# A nanobody against a carboxymuconolactone decarboxylase-like protein

The starting design was a nanobody of 118 residues, set against a carboxymuconolactone decarboxylase-like domain-containing protein from Ktedonobacterales. All structures and outcomes here are unverified predictions, computed rather than measured. Numbering runs sequentially along each chain and follows no antibody scheme.

Target, possibly one domain of the full protein: MHDQSPQSFQRLKDALLSGPGETSAALRQLLARQPDHLLRTPGESLDEALPAELKDYTTKVVTHAYKVMDQDVERLRAHGYTEQAIFEITVSVAFGAGDLCLTRGLAALEGATHAPEER

Starting binder: EVQLQESGGGLVQAGGSLRLSCAASGSTFSPNTTGWYRQAPGKQREVVAVIRDDGSTYYVDSVKGRFTISRDNAKNTVYLQMNSLKPEDTAVYYCNVKSLREGFYEEWGKGTLVTVSS

Modelled complex:
């Protein structure tokens, strides 16, 4: 089927980052942008208002996802995040990381398939 | 813009009680989460107690049974009742609010010092 079409991918992105949820679309979109910032400028964030516990969690999801454990989730619960909010946060960060990988991979492929410019 | 003002801190002997207040002003106050955090000298800020808009609460283990968080929505004020205080409770206490539903919003108070003498 054609689920890989640009329109289908955009619908998935819109559902995850702009659809209804316990977290706002603005927060989910901000979180989805964090993987790009972490990989370009480690340790920096565009939004200083992002709570420290979310910065820590987001960094761990992006850089060491296999180390995310039940205690990381419980730490977020201690700050008042519900399980549903934590799920939405995690998916938003993971989608942003995956979208970044896809975009960079496709750009590299496009560059490699173009003839060098002679001027 | 929301402003948070803590009050009720001070010096108290071990075993005593204090009640902290956090009053909100400025804009419409409707946070998902309101909480009390504390920072002891030389330590990182830690969560103490949190109350969500559905009324559910969280307490760090070291204060369970001694501290109670509560909210008065009519006064836009959150309280922390601290009983059976210990020297380990000495810290600057901060009020915090977060909203996850209407954009993203976090604000901190300026802090109020609590000193518990032995």
């Amino acid at each position: 089927m054609h689920d890989q079409s640009p329109q289908s991918f955009q619908r998935l992105k819109d559902a995850l980052l702009s659809g209804p949820g316990e977290t706002s679309a603005a927060l989910r979109q901000l979180l989805a942008r964090q993987p790009d910032h972490l990989l370009r400028t480690p340790g920096e964030s565009l939004d200083e208002a992002l709570p420290a516990e979310l910065k820590d969690y987001t960094t761990k999801v992006v850089t060491h996802a296999y180390k995310v454990m039940d205690q990381d989730v419980e730490r977020l619960r201690a700050h008042g995040y519900t399980e549903q909010a934590i799920f939405e946060i995690t998916v938003s960060v993971a989608f942003g990381a995956g979208d970044l990988c896809l975009t960079r991979g496709l750009a590299a492929l496009e560059g490699a398939t173009h003839a060098p410019e002679e001027r | 813009e929301v402003q948070l003002q803590e009050s009720g801190g001070g010096l108290v002997q071990a075993g005593g009680s204090l009640r902290l207040s956090c009053a909100a002003s400025g804009s419409t106050f409707s946070p998902n989460t309101t909480g009390w955090y504390r920072q002891a000298p030389g330590k990182q800020r830690e969560v103490v107690a949190v109350i969500r808009d559905d009324g559910s609460t969280y307490y760090v283990d070291s204060v369970k049974g001694r501290f109670t968080i509560s909210r008065d929505n009519a006064k836009n004020t959150v309280y922390l009742q601290m009983n059976s205080l210990k020297p380990e409770d000495t810290a600057v206490y901060y009020c915090n609010v977060k909203s996850l539903r209407e954009g993203f919003y976090e604000e901190w108070g300026k802090g109020t010092l609590v000193t518990v003498s032995s």

The binder's framework residues Tyr37 and Val47, with Val50 and Tyr58 of CDR2, cradled the end of a target helix at Ala78 and His79, and Tyr37 hydrogen-bonded to the histidine. Arg52, also in CDR2, lay across target Gly80 and Thr82 in the following loop.

In CDR3, Lys98 rested on target Pro51 and Tyr81 and formed a salt bridge with target Glu53, near which the binder's Glu106 placed a like charge. Leu100 and Gly103 hydrogen-bonded to target Ser24, and Phe104 nestled among target Leu27, Ala49, Leu50 and Pro51.

Each trial was built on the incumbent, the best design up to that point, and compared with it.

## Trial 1: R52Y + G103A

Applied to this binder, R52Y + G103A was predicted to be highly detrimental to binding. The variant had no reliable placement on the target. It had traded the flexible arginine over target Gly80 and Thr82 for a rigid ring and added a methyl group near target Ser24, and the two effects could not be separated.

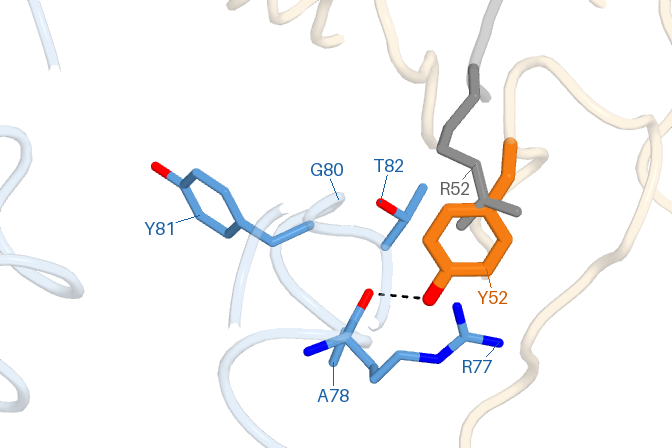
R52Y near target Gly80 and Thr82, with the old side chain gray, the new one orange and target residues blue. Only one of the repeated predictions is pictured each time, with dashes for its possible hydrogen bonds; a bond that most other predictions lack is treated as absent in the text.

## Trial 2: E102L + F104Y

With E102L + F104Y in the binder, predicted affinity fell steeply. Again no dependable complex emerged. Glu102 had only grazed target Ser24, whereas Phe104 had occupied the nonpolar patch around target Leu27 and Pro51, where a hydroxyl might be hard to accommodate.

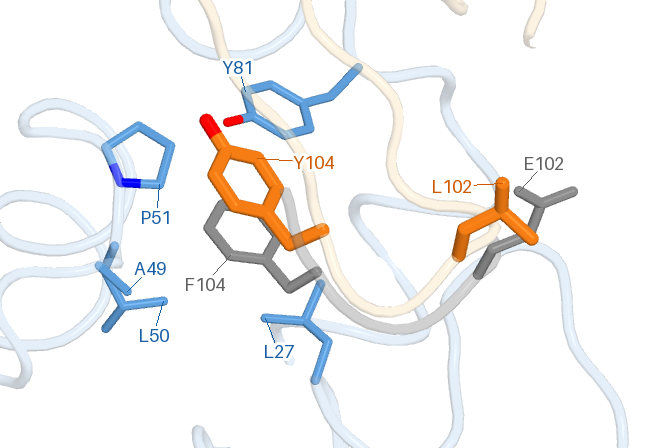
F104Y and E102L with target Leu27, Ala49, Leu50 and Pro51.

## Trial 3: E102L + E106D

E102L + E106D amounted to a loss for predicted binding. Asp106 still touched target Pro51 and no longer crowded target Glu53, while Leu102 found no lasting partner. However, the backbone hydrogen bonds from binder Gly103 and Leu100 to target Ser24 were partly lost, as was Phe104's contact with target Leu50. A loosened CDR3 may have outweighed any electrostatic relief.

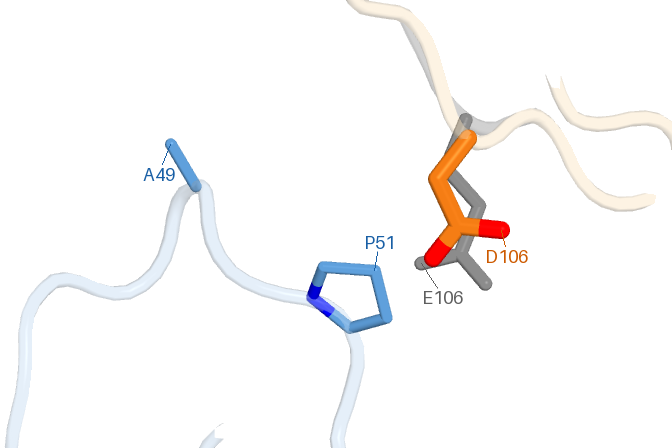
E106D beside target Ala49 and Pro51.

## Trial 4: R52S + G103Y

The verdict on R52S + G103Y was that computed binding deteriorated severely. No credible binding arrangement was found. Serine removed most of the side chain that had covered target Gly80 and Thr82, and tyrosine brought a large ring to the CDR3 position bonded to target Ser24.

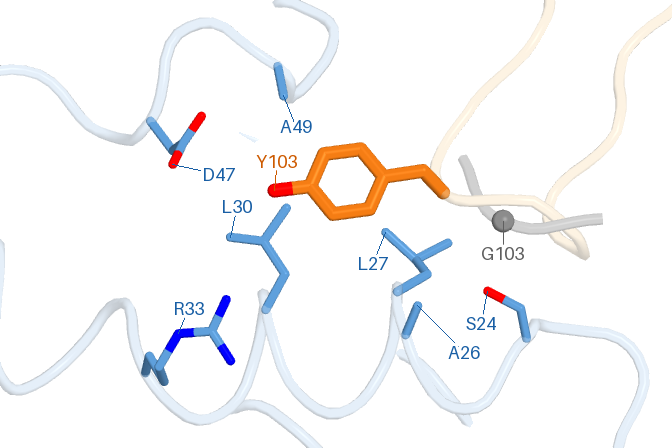
G103Y near target Ser24, Ala26, Leu27 and Leu30.

## Trial 5: R52S + R101L

R52S + R101L was predicted to be detrimental to binding. Ser52 hydrogen-bonded to the backbone of target Gly80 but gave up arginine's broader packing, and Leu101 merely brushed the target loop around Glu22. Since a complex was modelled with Ser52 here, Tyr103 had probably contributed to the larger loss in trial 4.

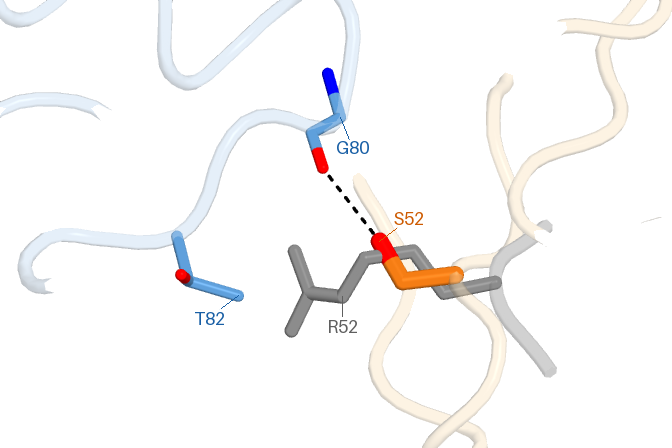
R52S beside target Gly80 and Thr82.

## Trial 6: Y58F + L100I + G103D

When Y58F + L100I + G103D entered the binder, predicted affinity rose. Phe58 stayed on target Ala78. Ile100 exchanged target Thr23 for Leu27, keeping target Tyr81 and the main-chain bond to target Ser24. Asp103 lost glycine's hydrogen bond, but binder Arg101 gained one to the Ser24 backbone, and Phe104 reached target Leu30. CDR3 seemed better seated on the nonpolar surface, though no single replacement could be credited. This variant became the incumbent.

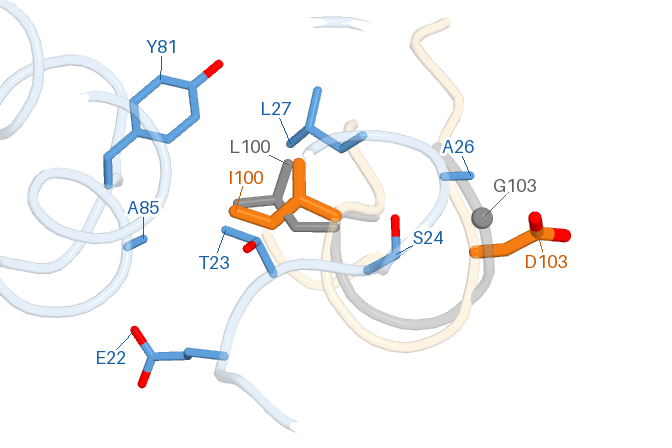
L100I and G103D with target Thr23, Ser24, Leu27 and Tyr81.

## Trial 7: V50L + E106L

V50L + E106L registered as a heavy loss for predicted binding. The variant could not be positioned with any certainty. Leucine lengthened the side chain facing target His79 and removed the acid near target Glu53, so easing that repulsion did not guarantee a gain.

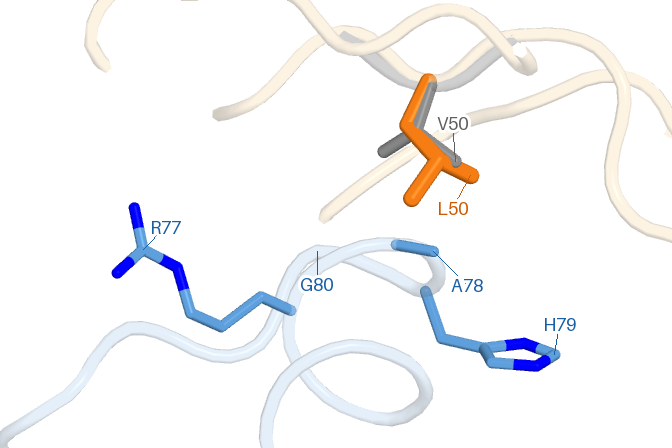
V50L, laid onto the earlier design's pose, near target Ala78, His79 and Gly80.

## Trial 8: F29A + R101S

For F29A + R101S, the upshot was that modelled binding improved. Position 29 in CDR1 made no lasting target contact before or after. Ser101 only skimmed target residues 22 to 24, giving up arginine's packing on Glu22 and its main-chain bond to Ser24. Binder Thr33 came to rest on target Gly80, while Lys98 left target Tyr81. These contacts did not readily explain the gain. Both replacements were carried forward.

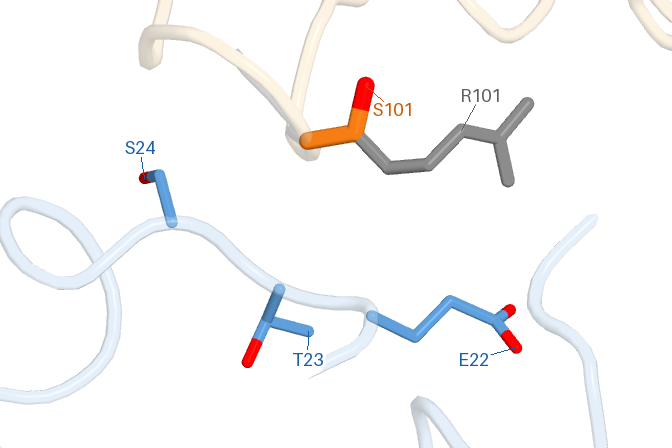
R101S beside target Glu22, Thr23 and Ser24.

## Trial 9: F58W + S101D + F104Y

In this binder, F58W + S101D + F104Y was expected to be strongly detrimental to binding. Trp58 leaned on target Ala78, Asp101 made a main-chain bond to target Ser24, and Tyr104 hydrogen-bonded to the backbone of target Ala49. Yet Tyr104 lost target Leu30 and Leu50, suggesting that its polar tip cost nonpolar packing. An acid near target Glu22 may also have hurt.

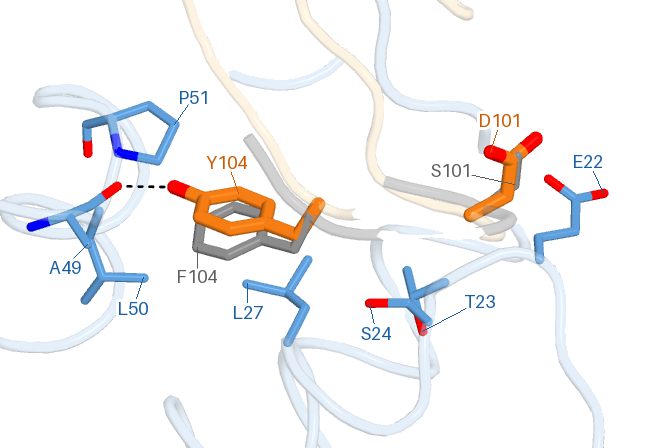
F104Y and S101D with target Glu22, Ser24, Leu27, Ala49 and Leu50.

## Trial 10: V50I + S101Y

Introducing V50I + S101Y lowered predicted affinity sharply. Ile50 only grazed target His79, against which valine had packed. Tyr101 lay on target Glu22 and bonded through its main chain to target Ser24, and binder Lys98 regained target Tyr81. The added contacts offered no explanation for so large a fall.

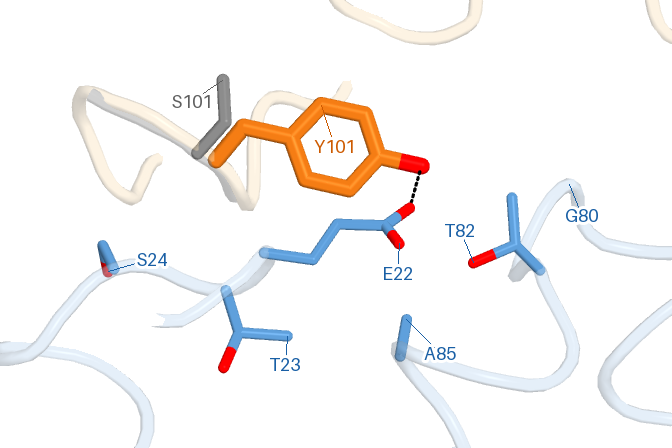
S101Y with target Glu22, Thr23 and Ser24.

## Trial 11: V50I + F58L

V50I + F58L made little difference to predicted binding, and the incumbent stayed. Ile50 packed against target His79 this time, and Leu58, like phenylalanine, lightly touched target Arg77 and Ala78. Binder Arg52 swapped its packing on target Gly80 for a hydrogen bond. Tolerance of isoleucine here cast suspicion on Tyr101 in trial 10.

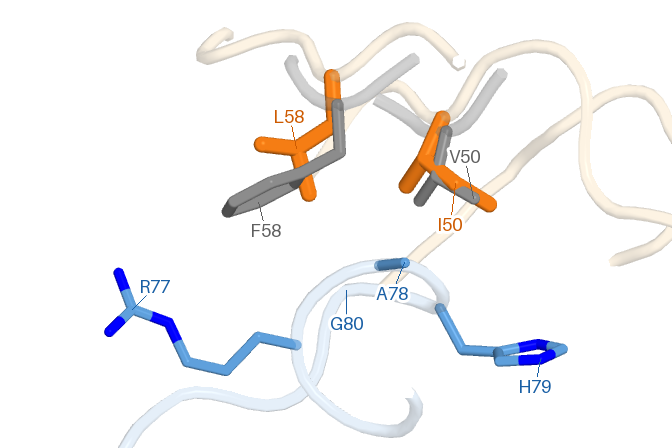
V50I and F58L with target Arg77, Ala78, His79 and Gly80.

## Trial 12: P31I + T33I

The result for P31I + T33I was that computed binding improved. In CDR1, position 31 remained without a steady partner, while Ile33 covered target Gly80 as threonine had. A fully nonpolar side chain may suit the flat surface that a glycine exposes. In CDR3, Lys98 returned to target Tyr81, Ser101 hydrogen-bonded to the backbone of target Glu22, and Asp103 bonded to target Ser24. The pair joined the incumbent, their separate contributions unknown.

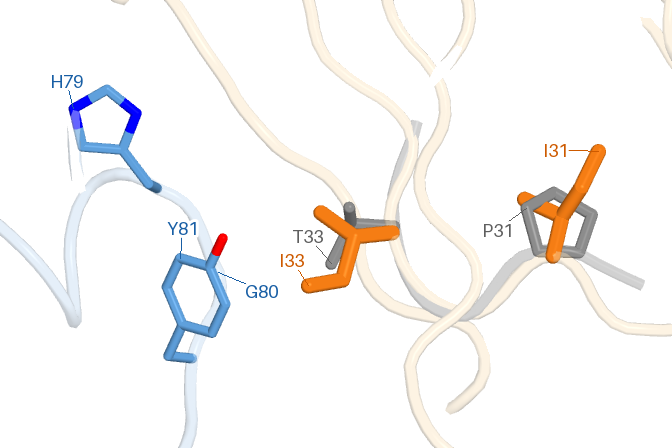
T33I and P31I with target His79, Gly80 and Tyr81.

## Trial 13: V50L + E102N

Applied to the incumbent, V50L + E102N was predicted to harm binding. Leu50 kept target His79, but the binder's Val47 lost it, and Asn102 stayed as peripheral as glutamate. Leucine's shape may have disturbed the cradle around the histidine, which would also fit trial 7.

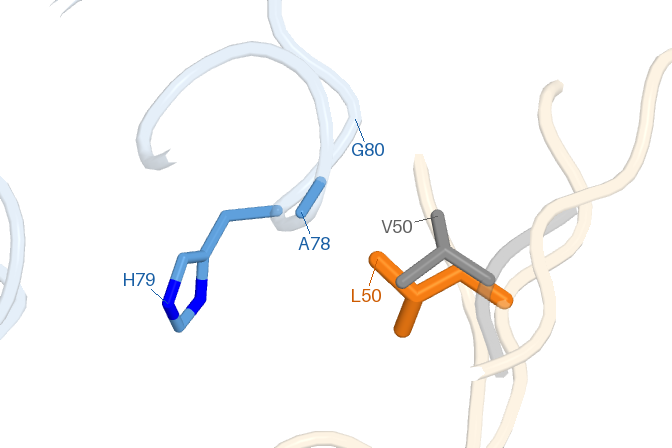
V50L beside target Ala78, His79 and Gly80.

## Trial 14: F58Y + S101G

With F58Y + S101G in place, predicted affinity held, and neither replacement was kept. Tyr58 retained target Ala78 but not Arg77. Gly101 replaced serine's bond to target Glu22 with a main-chain bond to target Ser24, which binder Asp103 released. The loop apparently had more than one workable way to hold this edge.

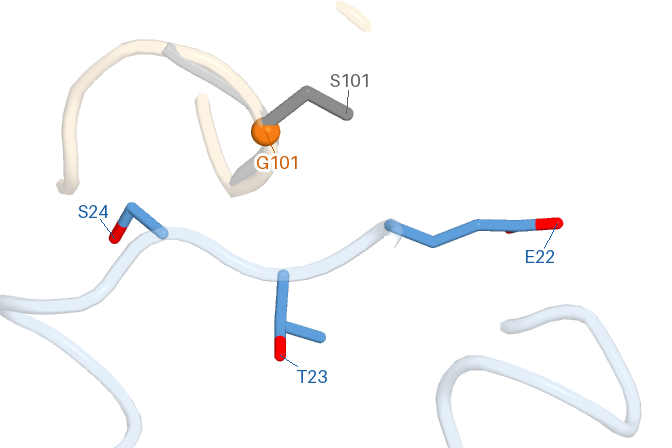
S101G beside target Glu22, Thr23 and Ser24.

## Trial 15: R52K + I100K

R52K + I100K came out as a major loss for predicted binding. No trustworthy complex was obtained. Lys100 brought a charge where isoleucine had sat against target Leu27 and Tyr81, a plausible penalty, although the loss of Arg52's flat guanidinium group could also have mattered.

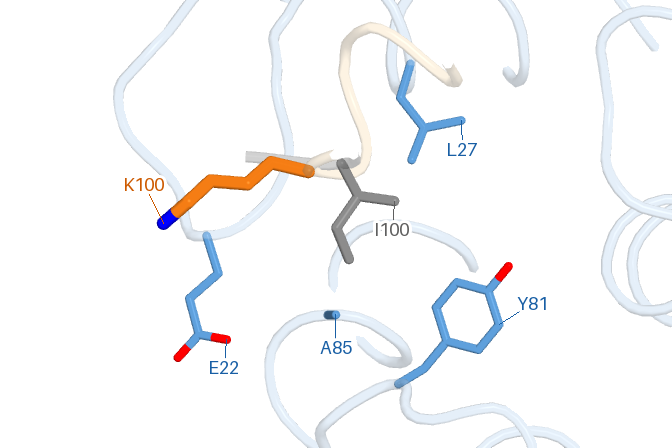
I100K, laid onto the earlier design's pose, near target Leu27, Tyr81 and Ala85.

## Trial 16: F58I + I100Q + S101I

The reading for F58I + I100Q + S101I was that modelled binding deteriorated. Ile58 kept only target Ala78. Gln100 preserved isoleucine's contacts and added target Thr23, but set a polar amide in nonpolar surroundings. Ile101 could not reproduce serine's bond to target Glu22. Binder Asp103 let go of target Ser24 and Phe104 of target Leu30 and Ala49, suggesting a less snug CDR3.

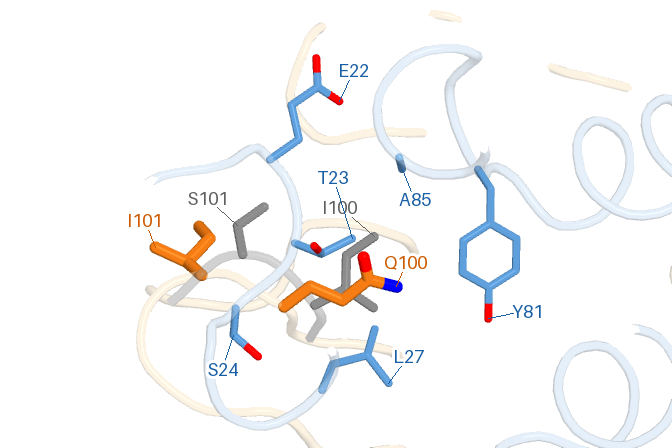
I100Q and S101I with target Glu22, Thr23, Ser24, Leu27 and Tyr81.

## Trial 17: F58L + K98S + F104L

F58L + K98S + F104L was predicted to be very damaging to binding. The variant found no convincing position. Leu58 had been tolerated in trial 11, so the likelier causes lay in CDR3: serine could not form the salt bridge to target Glu53, and leucine offered less surface than phenylalanine to the patch around target Leu27.

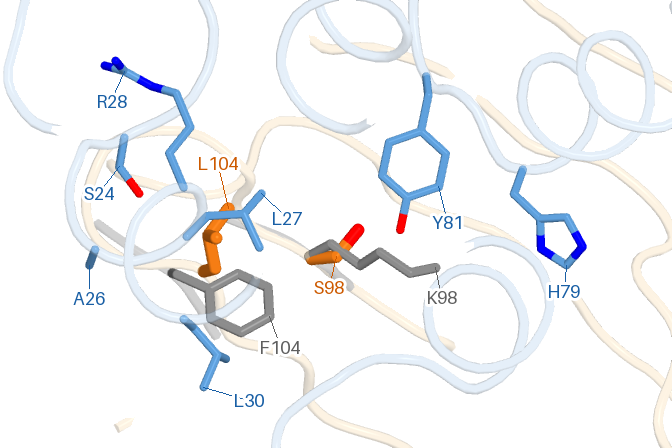
F104L and K98S, laid onto the earlier design's pose, with target Leu27, Leu30, His79 and Tyr81.

## Trial 18: I33N + S101G

Putting I33N + S101G into the binder caused a large drop in predicted affinity. Asn33 touched target Gly80 and hydrogen-bonded to its backbone, while binder Arg52 lost its packing there. Gly101 behaved as in trial 14, where binding was modelled as unchanged. That pointed to Asn33, whose polar bond seemed a poor substitute for nonpolar cover.

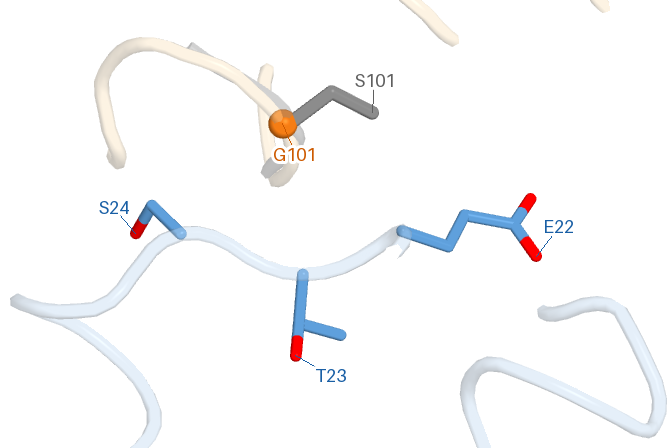
S101G near target Glu22, Thr23 and Ser24.

## Trial 19: D103L + E106V

D103L + E106V proved neutral for predicted binding and was not adopted. Leu103 kept the hydrogen bond to target Ser24, which used the binder's backbone and needed no acidic side chain. Val106 stayed on target Pro51, and removing the charge near target Glu53 brought no evident net benefit.

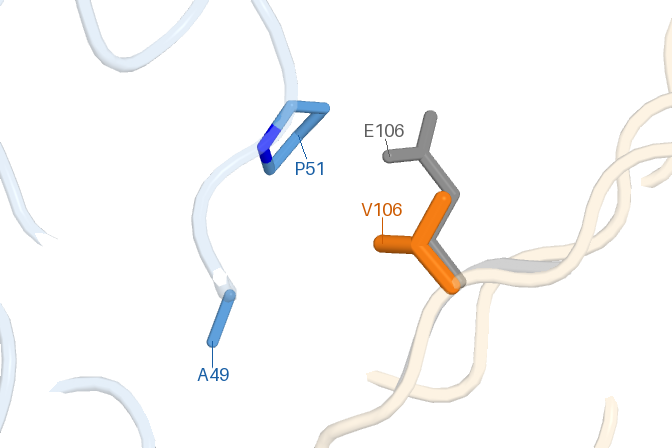
E106V beside target Ala49 and Pro51.

## The final design

The best design was the incumbent from trial 12, carrying F29A + P31I + T33I + Y58F + L100I + R101S + G103D. It was predicted to bind far better than the start, with a confidently modelled interface.

Final binder: EVQLQESGGGLVQAGGSLRLSCAASGSTASINITGWYRQAPGKQREVVAVIRDDGSTFYVDSVKGRFTISRDNAKNTVYLQMNSLKPEDTAVYYCNVKSISEDFYEEWGKGTLVTVSS

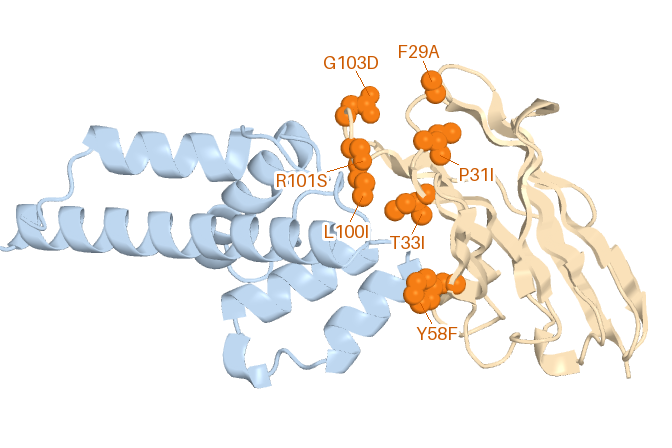
The final complex, with the target pale blue, the binder pale orange and side chains that differ from the start as orange spheres.

## What this target wants

Because replacements were tested in groups, these preferences are inferences. In CDR3, the predictions favored Phe104 on the patch formed by target Leu27, Leu30, Ala49, Leu50 and Pro51, a nonpolar Ile100 against target Leu27 and Tyr81, and Lys98 paired with target Glu53. They also favored backbone hydrogen bonding to target Ser24, with a small, uncharged residue at binder position 101.

Around the target's helix end, they favored Ile33 and Arg52 over target Gly80, and valine or possibly isoleucine at binder position 50 against target His79. Binder Tyr37 and Val47 completed that cradle but were never varied. Binder positions 58, 103 and 106 allowed some latitude.

The predictions counted against variants with tyrosine or leucine at binder position 104, polar or charged residues at 100, asparagine at 33, leucine at 50, tyrosine at 101 or 103, or any tested substitute for Arg52, Lys98 or Glu102. Above all, they disfavored buying a new hydrogen bond at the expense of close nonpolar packing.